# Nanobody substitutions at the surface of a RelE/StbE toxin

The surface covered by the nanobody combined an N-terminal strand with a largely hydrophobic helix face. It belonged to the target, a RelE/StbE family mRNA interferase toxin of a type II toxin-antitoxin system from Candidatus Uhrbacteria. All structures and binding effects were computed, not measured.

Target sequence: MDIVYQPMFLRRLKALTPTVQATVIAKVLLFADLKNHQTLGVHKLHGRLKDRYGFSVTPSIRIVFCYTTTKPREAHLLTVGPHDVYDT

Starting nanobody: QVQLVESGGGLVQAGGSLRLSCAASGYTDSIAIVGWFRQAPGKEREGVAAMRMDTDEELYADSVKGRFTISRDKGKNTVYLQMDSLKPEDTATYYCAAFVRLGPTKVRAQWGQGTQVTVSS

Computed backbone of the complex, before any changes:
């Protein structure tokens, strides 16, 4: 699955510590293979974030993304950061 | 396209060393990041080490810091994982993976087929 990263994702990624950045990069590599989505805990978000999905990178760091309707399907990485990224 | 092939796995006694290689072929100039992953039977695949190809920045999981070293040979399009002070818990299938740039904001993951590492006590 192809990954498209949004500017906000990159800005917030660069604001994380180097150790957390490494963990994010590793999790996104796993995420690009759909077979890993269940293990990563990929789940649909609700409320204001309907039509978006998330998964945890660390206990405190989350990624929010959406799928495209294209074939083959792509994932757009929207943001990354503390749990409150689900509020944006 | 990019293809990745791992080699260097095998059987080794605890305290021993192995060096894994990840040979890349195809459009290798488009490779942004190379990472090493491992998966033991019944466990989740986990990240072990990674390298940013534009900066040579090295990244490690806490469980392998001080024992494992990622490096590259720019002339051969090869990334290595030197594994020292091996423990039985390091037993796993080891995979290399790459983020390949497809455009300014687009990447694709490419995976090798894996190489087995078995550490006996």
């Amino acid at each position: 699955m192809d990954i498209v990263y949004q500017p906000m994702f990159l800005r917030r990624l660069k604001a994380l510590t180097p150790t957390v950045q490494a963990t994010v990069i590793a999790k996104v590599l796993l995420f690009a293979d759909l077979k890993n989505h269940q293990t990563l805990g990929v789940h649909k978000l609700h409320g204001r974030l309907k039509d978006r999905y998330g998964f945890s990178v660390t206990p405190s760091i989350r990624i929010v993304f959406c799928y495209t309707t294209t074939k083959p399907r792509e994932a757009h990485l929207l943001t990354v950061g503390p749990h409150d990224v689900y509020d944006t | 396209q990019v293809q990745l092939v791992e080699s260097g796995g095998g059987l080794v006694q605890a305290g021993g060393s192995l060096r894994l290689s990840c040979a890349a072929s195809g459009y290798t100039d488009s490779i942004a990041i190379v990472g090493w992953f491992r998966q033991a039977p019944g466990k989740e695949r986990e990240g072990v080490a990674a390298m940013r190809m534009d900066t040579d920045e090295e990244l490690y999981a806490d469980s392998v810091k001080g024992r494992f070293t990622i490096s590259r040979d720019k002339g051969k399009n090869t990334v290595y994982l030197q594994m020292d002070s091996l423990k039985p818990e390091d037993t796993a299938t080891y995979y290399c993976a790459a983020f390949v740039r497809l455009g300014p904001t687009k990447v694709r993951a490419q995976w090798g087929q894996g190489t087995q590492v078995t550490v006996s006590s």

Numbering is sequential along each chain and follows no antibody scheme. Initially, binder Thr105 and Val107 in CDR3 paired backbone to backbone with Tyr5 and Ile3 of the target strand. Binder Phe37, Phe99 and Trp111 gathered around Leu29 of the target helix. Each step modified the baseline, the best design so far.

## The helix face

Step 1 introduced F99M/K106N, whose predicted effect was weaker binding. Binder Met99 still met target Val28 and Leu29, but Asn106 lost lysine's salt bridge to target Glu74 and only grazed the strand. Losing either the charge or the ring may have been responsible, and the starting design remained the baseline.

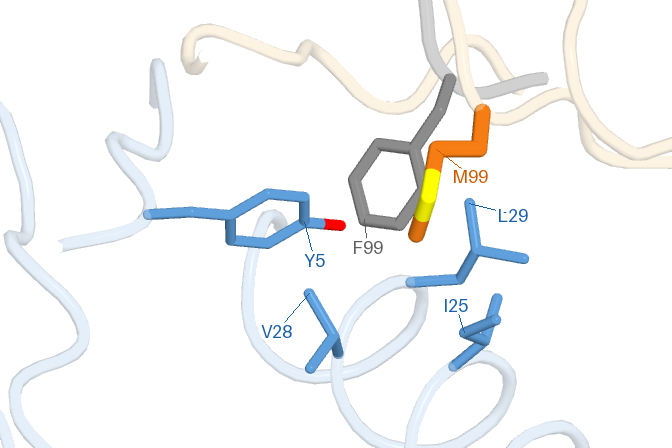
F99M, with the old side chain in gray, the new one in orange, and target Tyr5, Ile25, Val28 and Leu29 in blue. These views use one predicted model apiece and draw its polar contacts as dashes; some don't hold up in repeat predictions, and the text doesn't count them.

In step 2, the predicted effect of A50L on binding was positive. Binder Ala50 in CDR2 had made no lasting contact, whereas leucine reached target Ala22 and Ile25. The longer hydrophobic side chain probably filled vacant space against the helix, and it was carried forward.

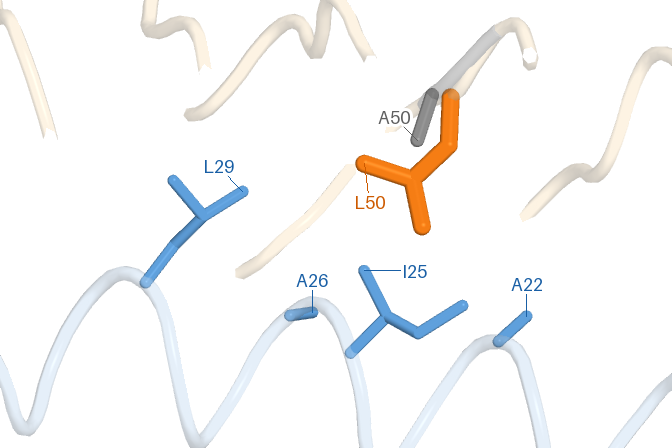
A50L beside target Ala22, Ile25, Ala26 and Leu29.

The binder bearing A98V/F99H, in step 3, was predicted to underperform the baseline and was dropped. Binder residue 98 still only brushed target Leu29, while His99 gained a hydrogen bond to target Tyr5 but lost contact with Ile25. A polar ring may have suited this hydrophobic patch poorly, although its effect was not isolated.

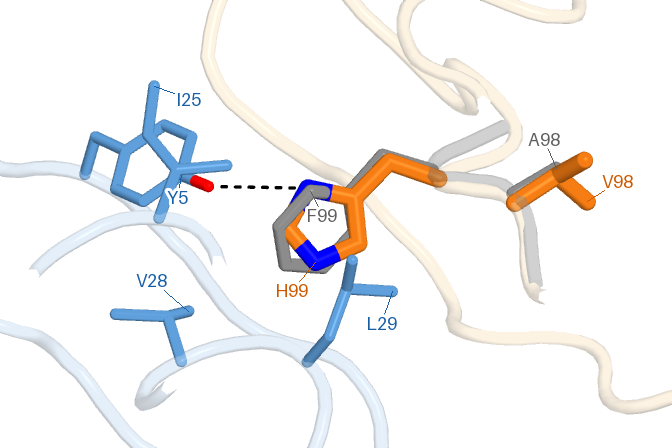
A98V/F99H near target Tyr5, Ile25, Val28 and Leu29.

## The strand and its surroundings

In step 4, V107T/R108L rendered the binder far less potent in predicted binding and was rejected. Binder Thr107 kept the backbone pairing with target Ile3 but traded packing there for a hydrogen bond to Tyr5. Binder Leu108 could not replace arginine's salt bridge to target Asp2, a plausible source of the loss.

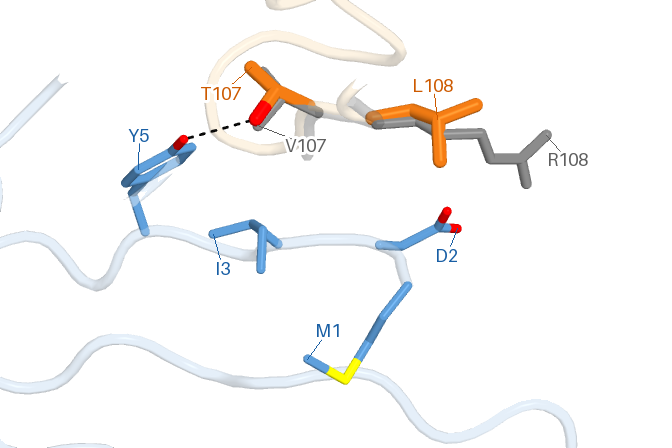
V107T/R108L beside target Met1, Asp2, Ile3 and Tyr5.

With R52Y/K106Y in step 5, binding was predicted to be neither stronger nor weaker, so the baseline stood. Binder Arg52 had scarcely reached target Ile25, whereas tyrosine rested against it and hydrogen-bonded to Gln21. Binder Tyr106 exchanged the salt bridge for hydrogen bonds to target Asp2 and Glu74. A gain and a loss may have cancelled.

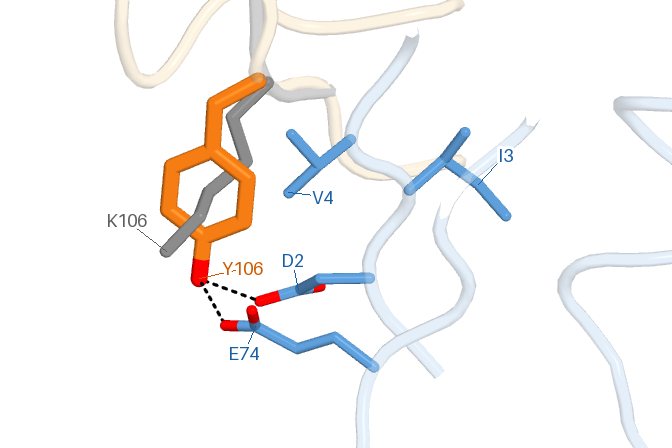
K106Y with target Asp2, Ile3, Val4 and Glu74.

The computed effect of F99Y/V107I in step 6 was negative, and neither substitution was kept. Binder Tyr99 hydrogen-bonded to target Tyr5 but left Val28, while binder Ile107 reproduced valine's contacts. The added bulk may have shifted the ring from its seat on the helix.

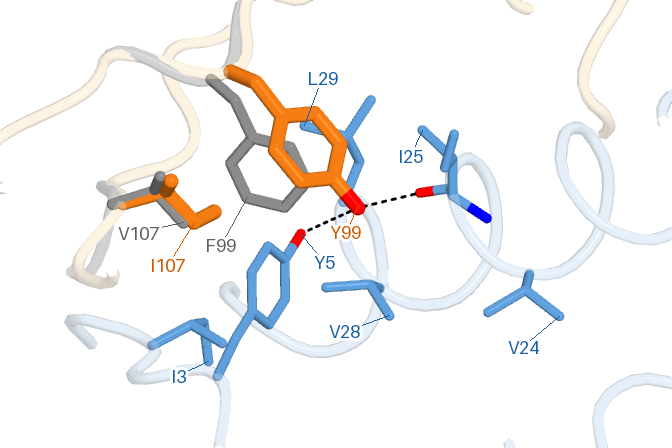
F99Y/V107I among target Ile3, Tyr5, Ile25, Val28 and Leu29.

## The CDR loops across helix and strand

In step 7, the binder bearing T55D performed like the baseline in the predictions. Neither threonine nor aspartate at this CDR2 position held a contact with the target, which probably explained the indifference. Threonine was retained.

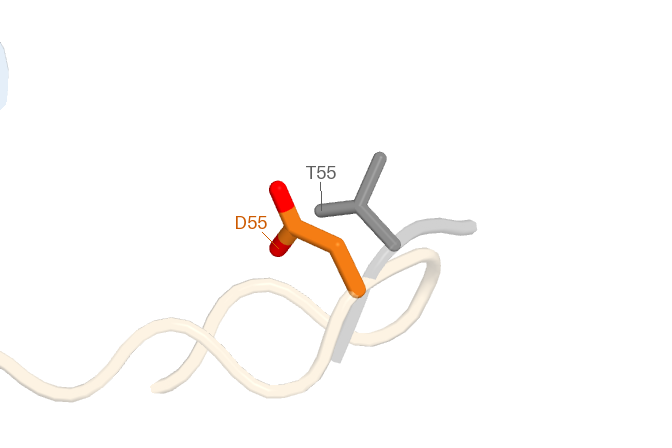
T55D, with no target residue near enough to be drawn.

D29N/R52Y, in step 8, made the modelled binder more potent and entered the baseline. Unlike arginine, binder Tyr52 lay against target Lys14, Gln21 and Ile25, with hydrogen bonds to Lys14 and Gln21. Binder Lys65 also gained a hydrogen bond to target Thr19. Binder residue 29 in CDR1 stayed out of contact, making tyrosine the likelier contributor, with a ring and hydroxyl suited to this partly polar surface.

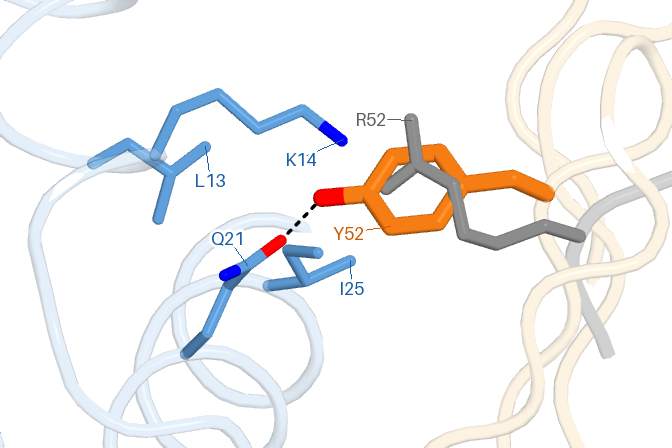
R52Y near target Leu13, Lys14, Gln21 and Ile25.

The expected result of I33A/T105V in step 9 was much weaker binding, and the pair was discarded. Shortening binder Ile33 in CDR1 nearly removed its contact with target Ile25, and the hydrogen bonds to target Gln21 and Thr19 disappeared. Binder Val105 preserved threonine's contacts with target Tyr5, suggesting that the damage lay mainly along the helix.

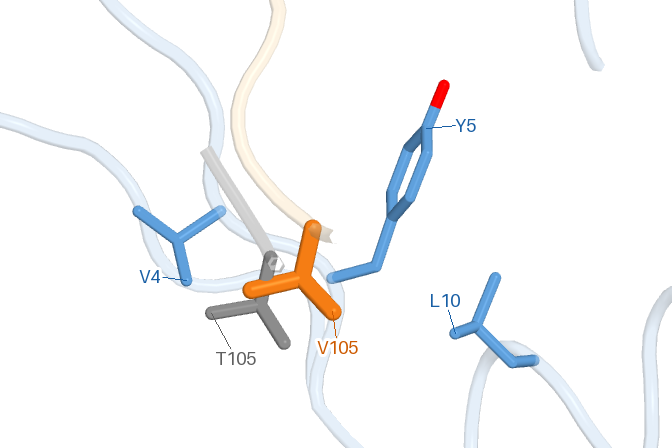
T105V beside target Val4, Tyr5 and Leu10.

In step 10, V34M/T105R had a positive predicted effect on binding, and both substitutions were adopted. Binder Arg105 maintained the strand pairing, added a hydrogen bond to the backbone of target Tyr5 and reached Pro7. Its long, polar side chain probably extended the interface. Binder residue 34 had no stable target contact before or after, though an indirect contribution remained possible.

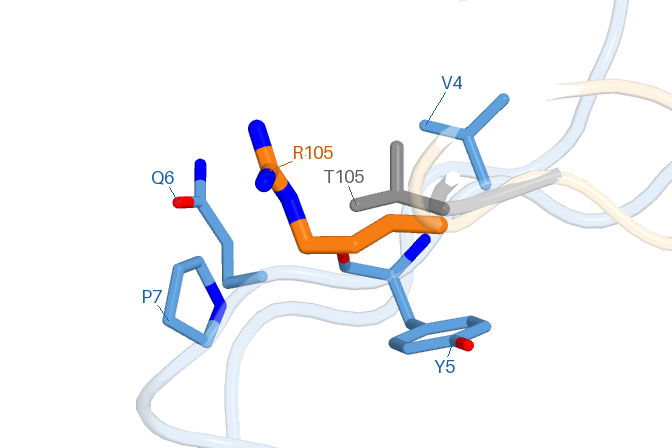
T105R alongside target Val4, Tyr5, Gln6 and Pro7.

## The hydrophobic core and its rim

The binder carrying F99Y/V107G in step 11 fell short of the baseline in the calculations and was set aside. Binder Tyr99 again exchanged target Val28 for Tyr5. Binder Gly107 kept its backbone hydrogen bond but had no side chain to lay against target Ile3. Either change could have loosened the hydrophobic packing.

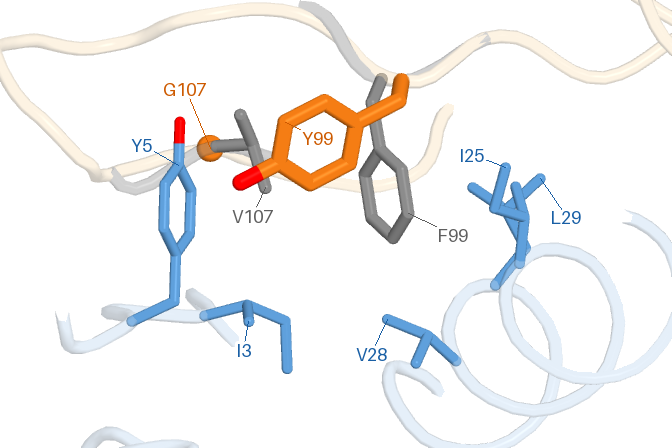
F99Y/V107G with target Ile3, Tyr5, Ile25, Val28 and Leu29.

In step 12, Y52F/F99W left the binder far less potent in predicted binding and was rejected. Lacking the hydroxyl, binder Phe52 lost the hydrogen bond to target Gln21, along with contact with Lys14. Binder Trp99 additionally reached target Ile3 and Ala32, but binder Leu50 and Ala97 lost helix contacts. Crowding by the larger ring may have compounded the polar loss.

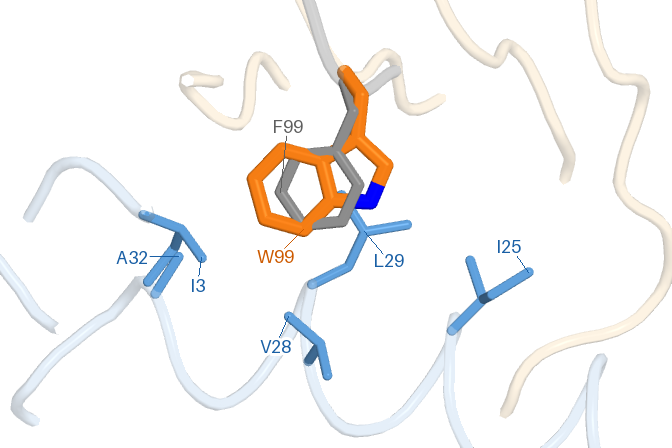
F99W among target Ile3, Ile25, Val28, Leu29 and Ala32.

I33V/K106M, in step 13, was expected to make binding neither stronger nor weaker and was not adopted. Binder Val33 still reached target Ile25. Binder Met106 lay against target Asp2, Val4 and Glu74 without the salt bridge, suggesting that packing by a long side chain could stand in for the charge.

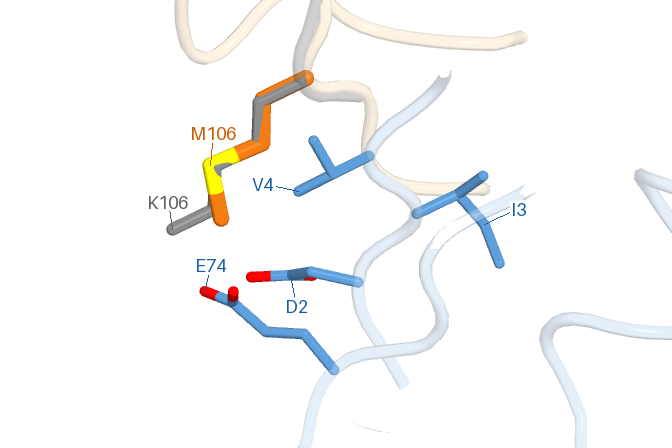
K106M beside target Asp2, Ile3, Val4 and Glu74.

The modelled effect of R105H in step 14 was neutral, so arginine stayed. Binder His105 kept the backbone pairing and packing with target Tyr5 but lost the extra hydrogen bond and the contact with Pro7. Those additions were apparently dispensable, and so did not fully explain the gain in step 10.

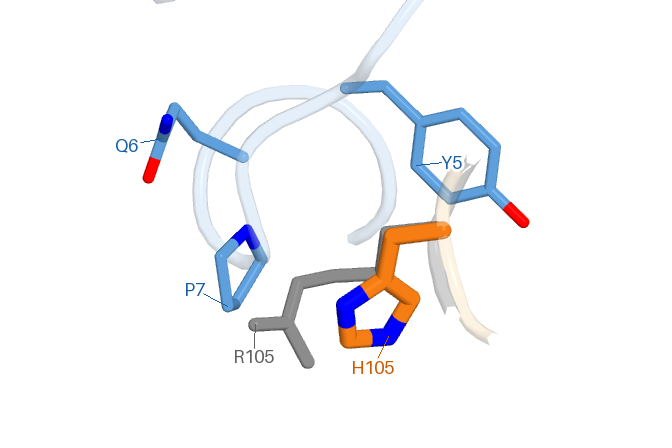
R105H near target Tyr5, Gln6 and Pro7.

In step 15, the binder bearing L50M/V107T was predicted to perform like the baseline, which was retained. Binder Met50 covered target Ala22, Ile25 and Ala26 as leucine had, and binder Thr107 again traded packing with target Ile3 for a hydrogen bond to Tyr5. This tolerance pointed to R108L as the likelier cause of the loss in step 4.

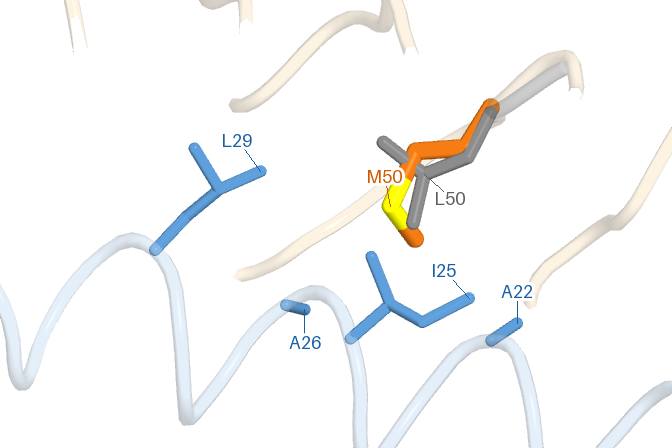
L50M with target Ala22, Ile25, Ala26 and Leu29.

A97M/F99G, in step 16, rendered the modelled binder far less potent and was discarded. Binder Met97 touched target Leu29 as alanine had, but Gly99 gave up the ring's contacts with Val28 and Leu29. Binder Ile33, Leu50 and Tyr52 also lost helix contacts, consistent with a cavity unsettling the wider interface.

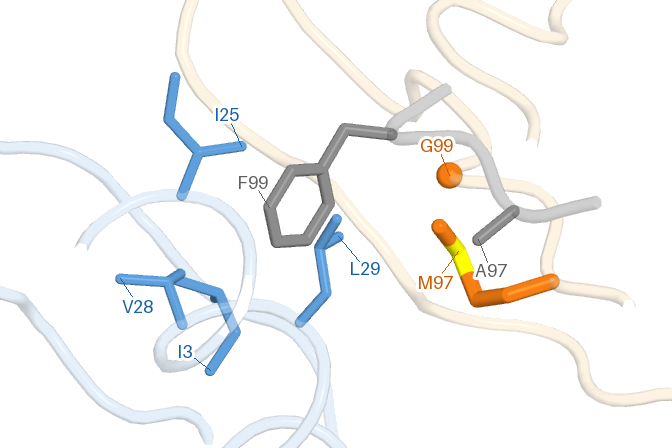
A97M/F99G near target Ile3, Ile25, Val28 and Leu29.

The predicted effect of Y52L/V107W in step 17 was weaker binding, and the baseline was unchanged. Binder Leu52 only skimmed target Lys14 and Ile25 and offered no hydrogen bond to Gln21. Binder Trp107 stayed paired with the strand but leaned on target Tyr5 instead of Ile3. Both changes may have contributed.

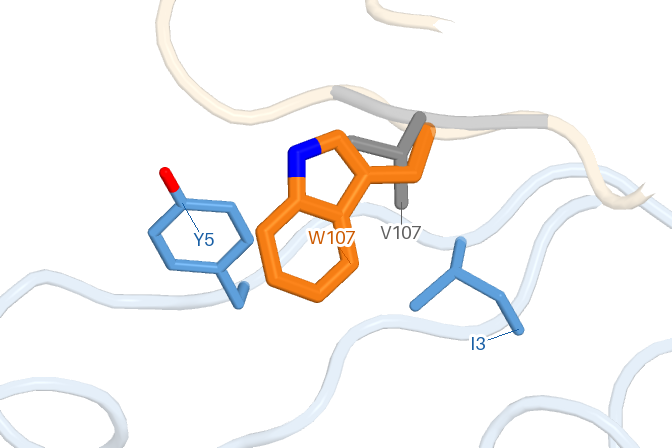
V107W beside target Ile3 and Tyr5.

In step 18, the computed effect of L50F/F99Y was neutral, and the pair was not kept. Binder Phe50 preserved leucine's contacts. Binder Tyr99 this time held target Val28 and hydrogen-bonded to the backbone at Ile25 and Leu29, which may explain why it was better tolerated than in earlier combinations.

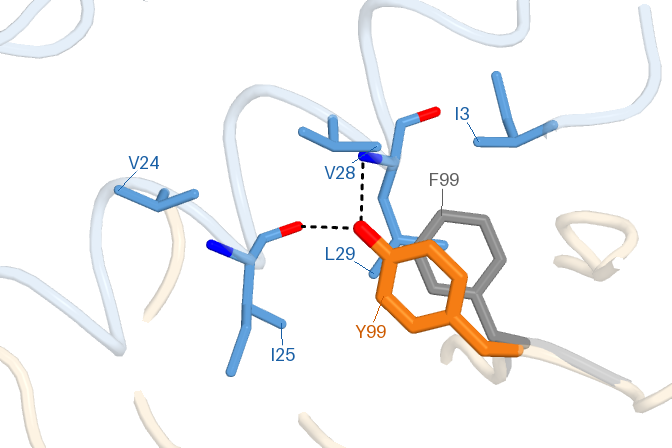
F99Y among target Ile3, Val24, Ile25, Val28 and Leu29.

## The whole interface

The best design carried D29N/V34M/A50L/R52Y/T105R, from steps 2, 8 and 10. It was predicted to bind far better than the starting nanobody, and its interface was modelled with confidence.

Final nanobody: QVQLVESGGGLVQAGGSLRLSCAASGYTNSIAIMGWFRQAPGKEREGVALMYMDTDEELYADSVKGRFTISRDKGKNTVYLQMDSLKPEDTATYYCAAFVRLGPRKVRAQWGQGTQVTVSS

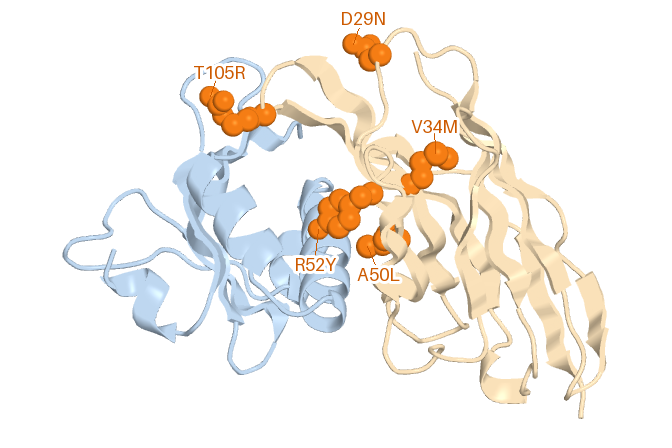
The final complex, with the target in pale blue, the binder in pale orange and side chains that differ from the start as orange spheres.

On the helix, the predictions favored continuous hydrophobic cover. Binder Phe37, Phe99 and Trp111 surrounded target Leu29, while binder Ile33 and Leu50 covered target Ile25. Position 50 did better with leucine than alanine and also accommodated methionine or phenylalanine in paired substitutions. At binder position 52, tyrosine appeared to supply both packing and a hydrogen bond to target Gln21.

Along the strand, the predictions favored backbone pairing through binder positions 105 and 107, with arginine or histidine at 105 and compact valine or threonine at 107. They also favored a long side chain at binder position 106, and Arg108 opposite target Asp2. The changes to avoid, inferred from paired substitutions, were cutting binder Ile33 to alanine, removing the Tyr52 hydroxyl or the Arg108 charge, placing glycine or a bulky residue at 107, and replacing Phe99, where only tyrosine was tolerated and in just one setting.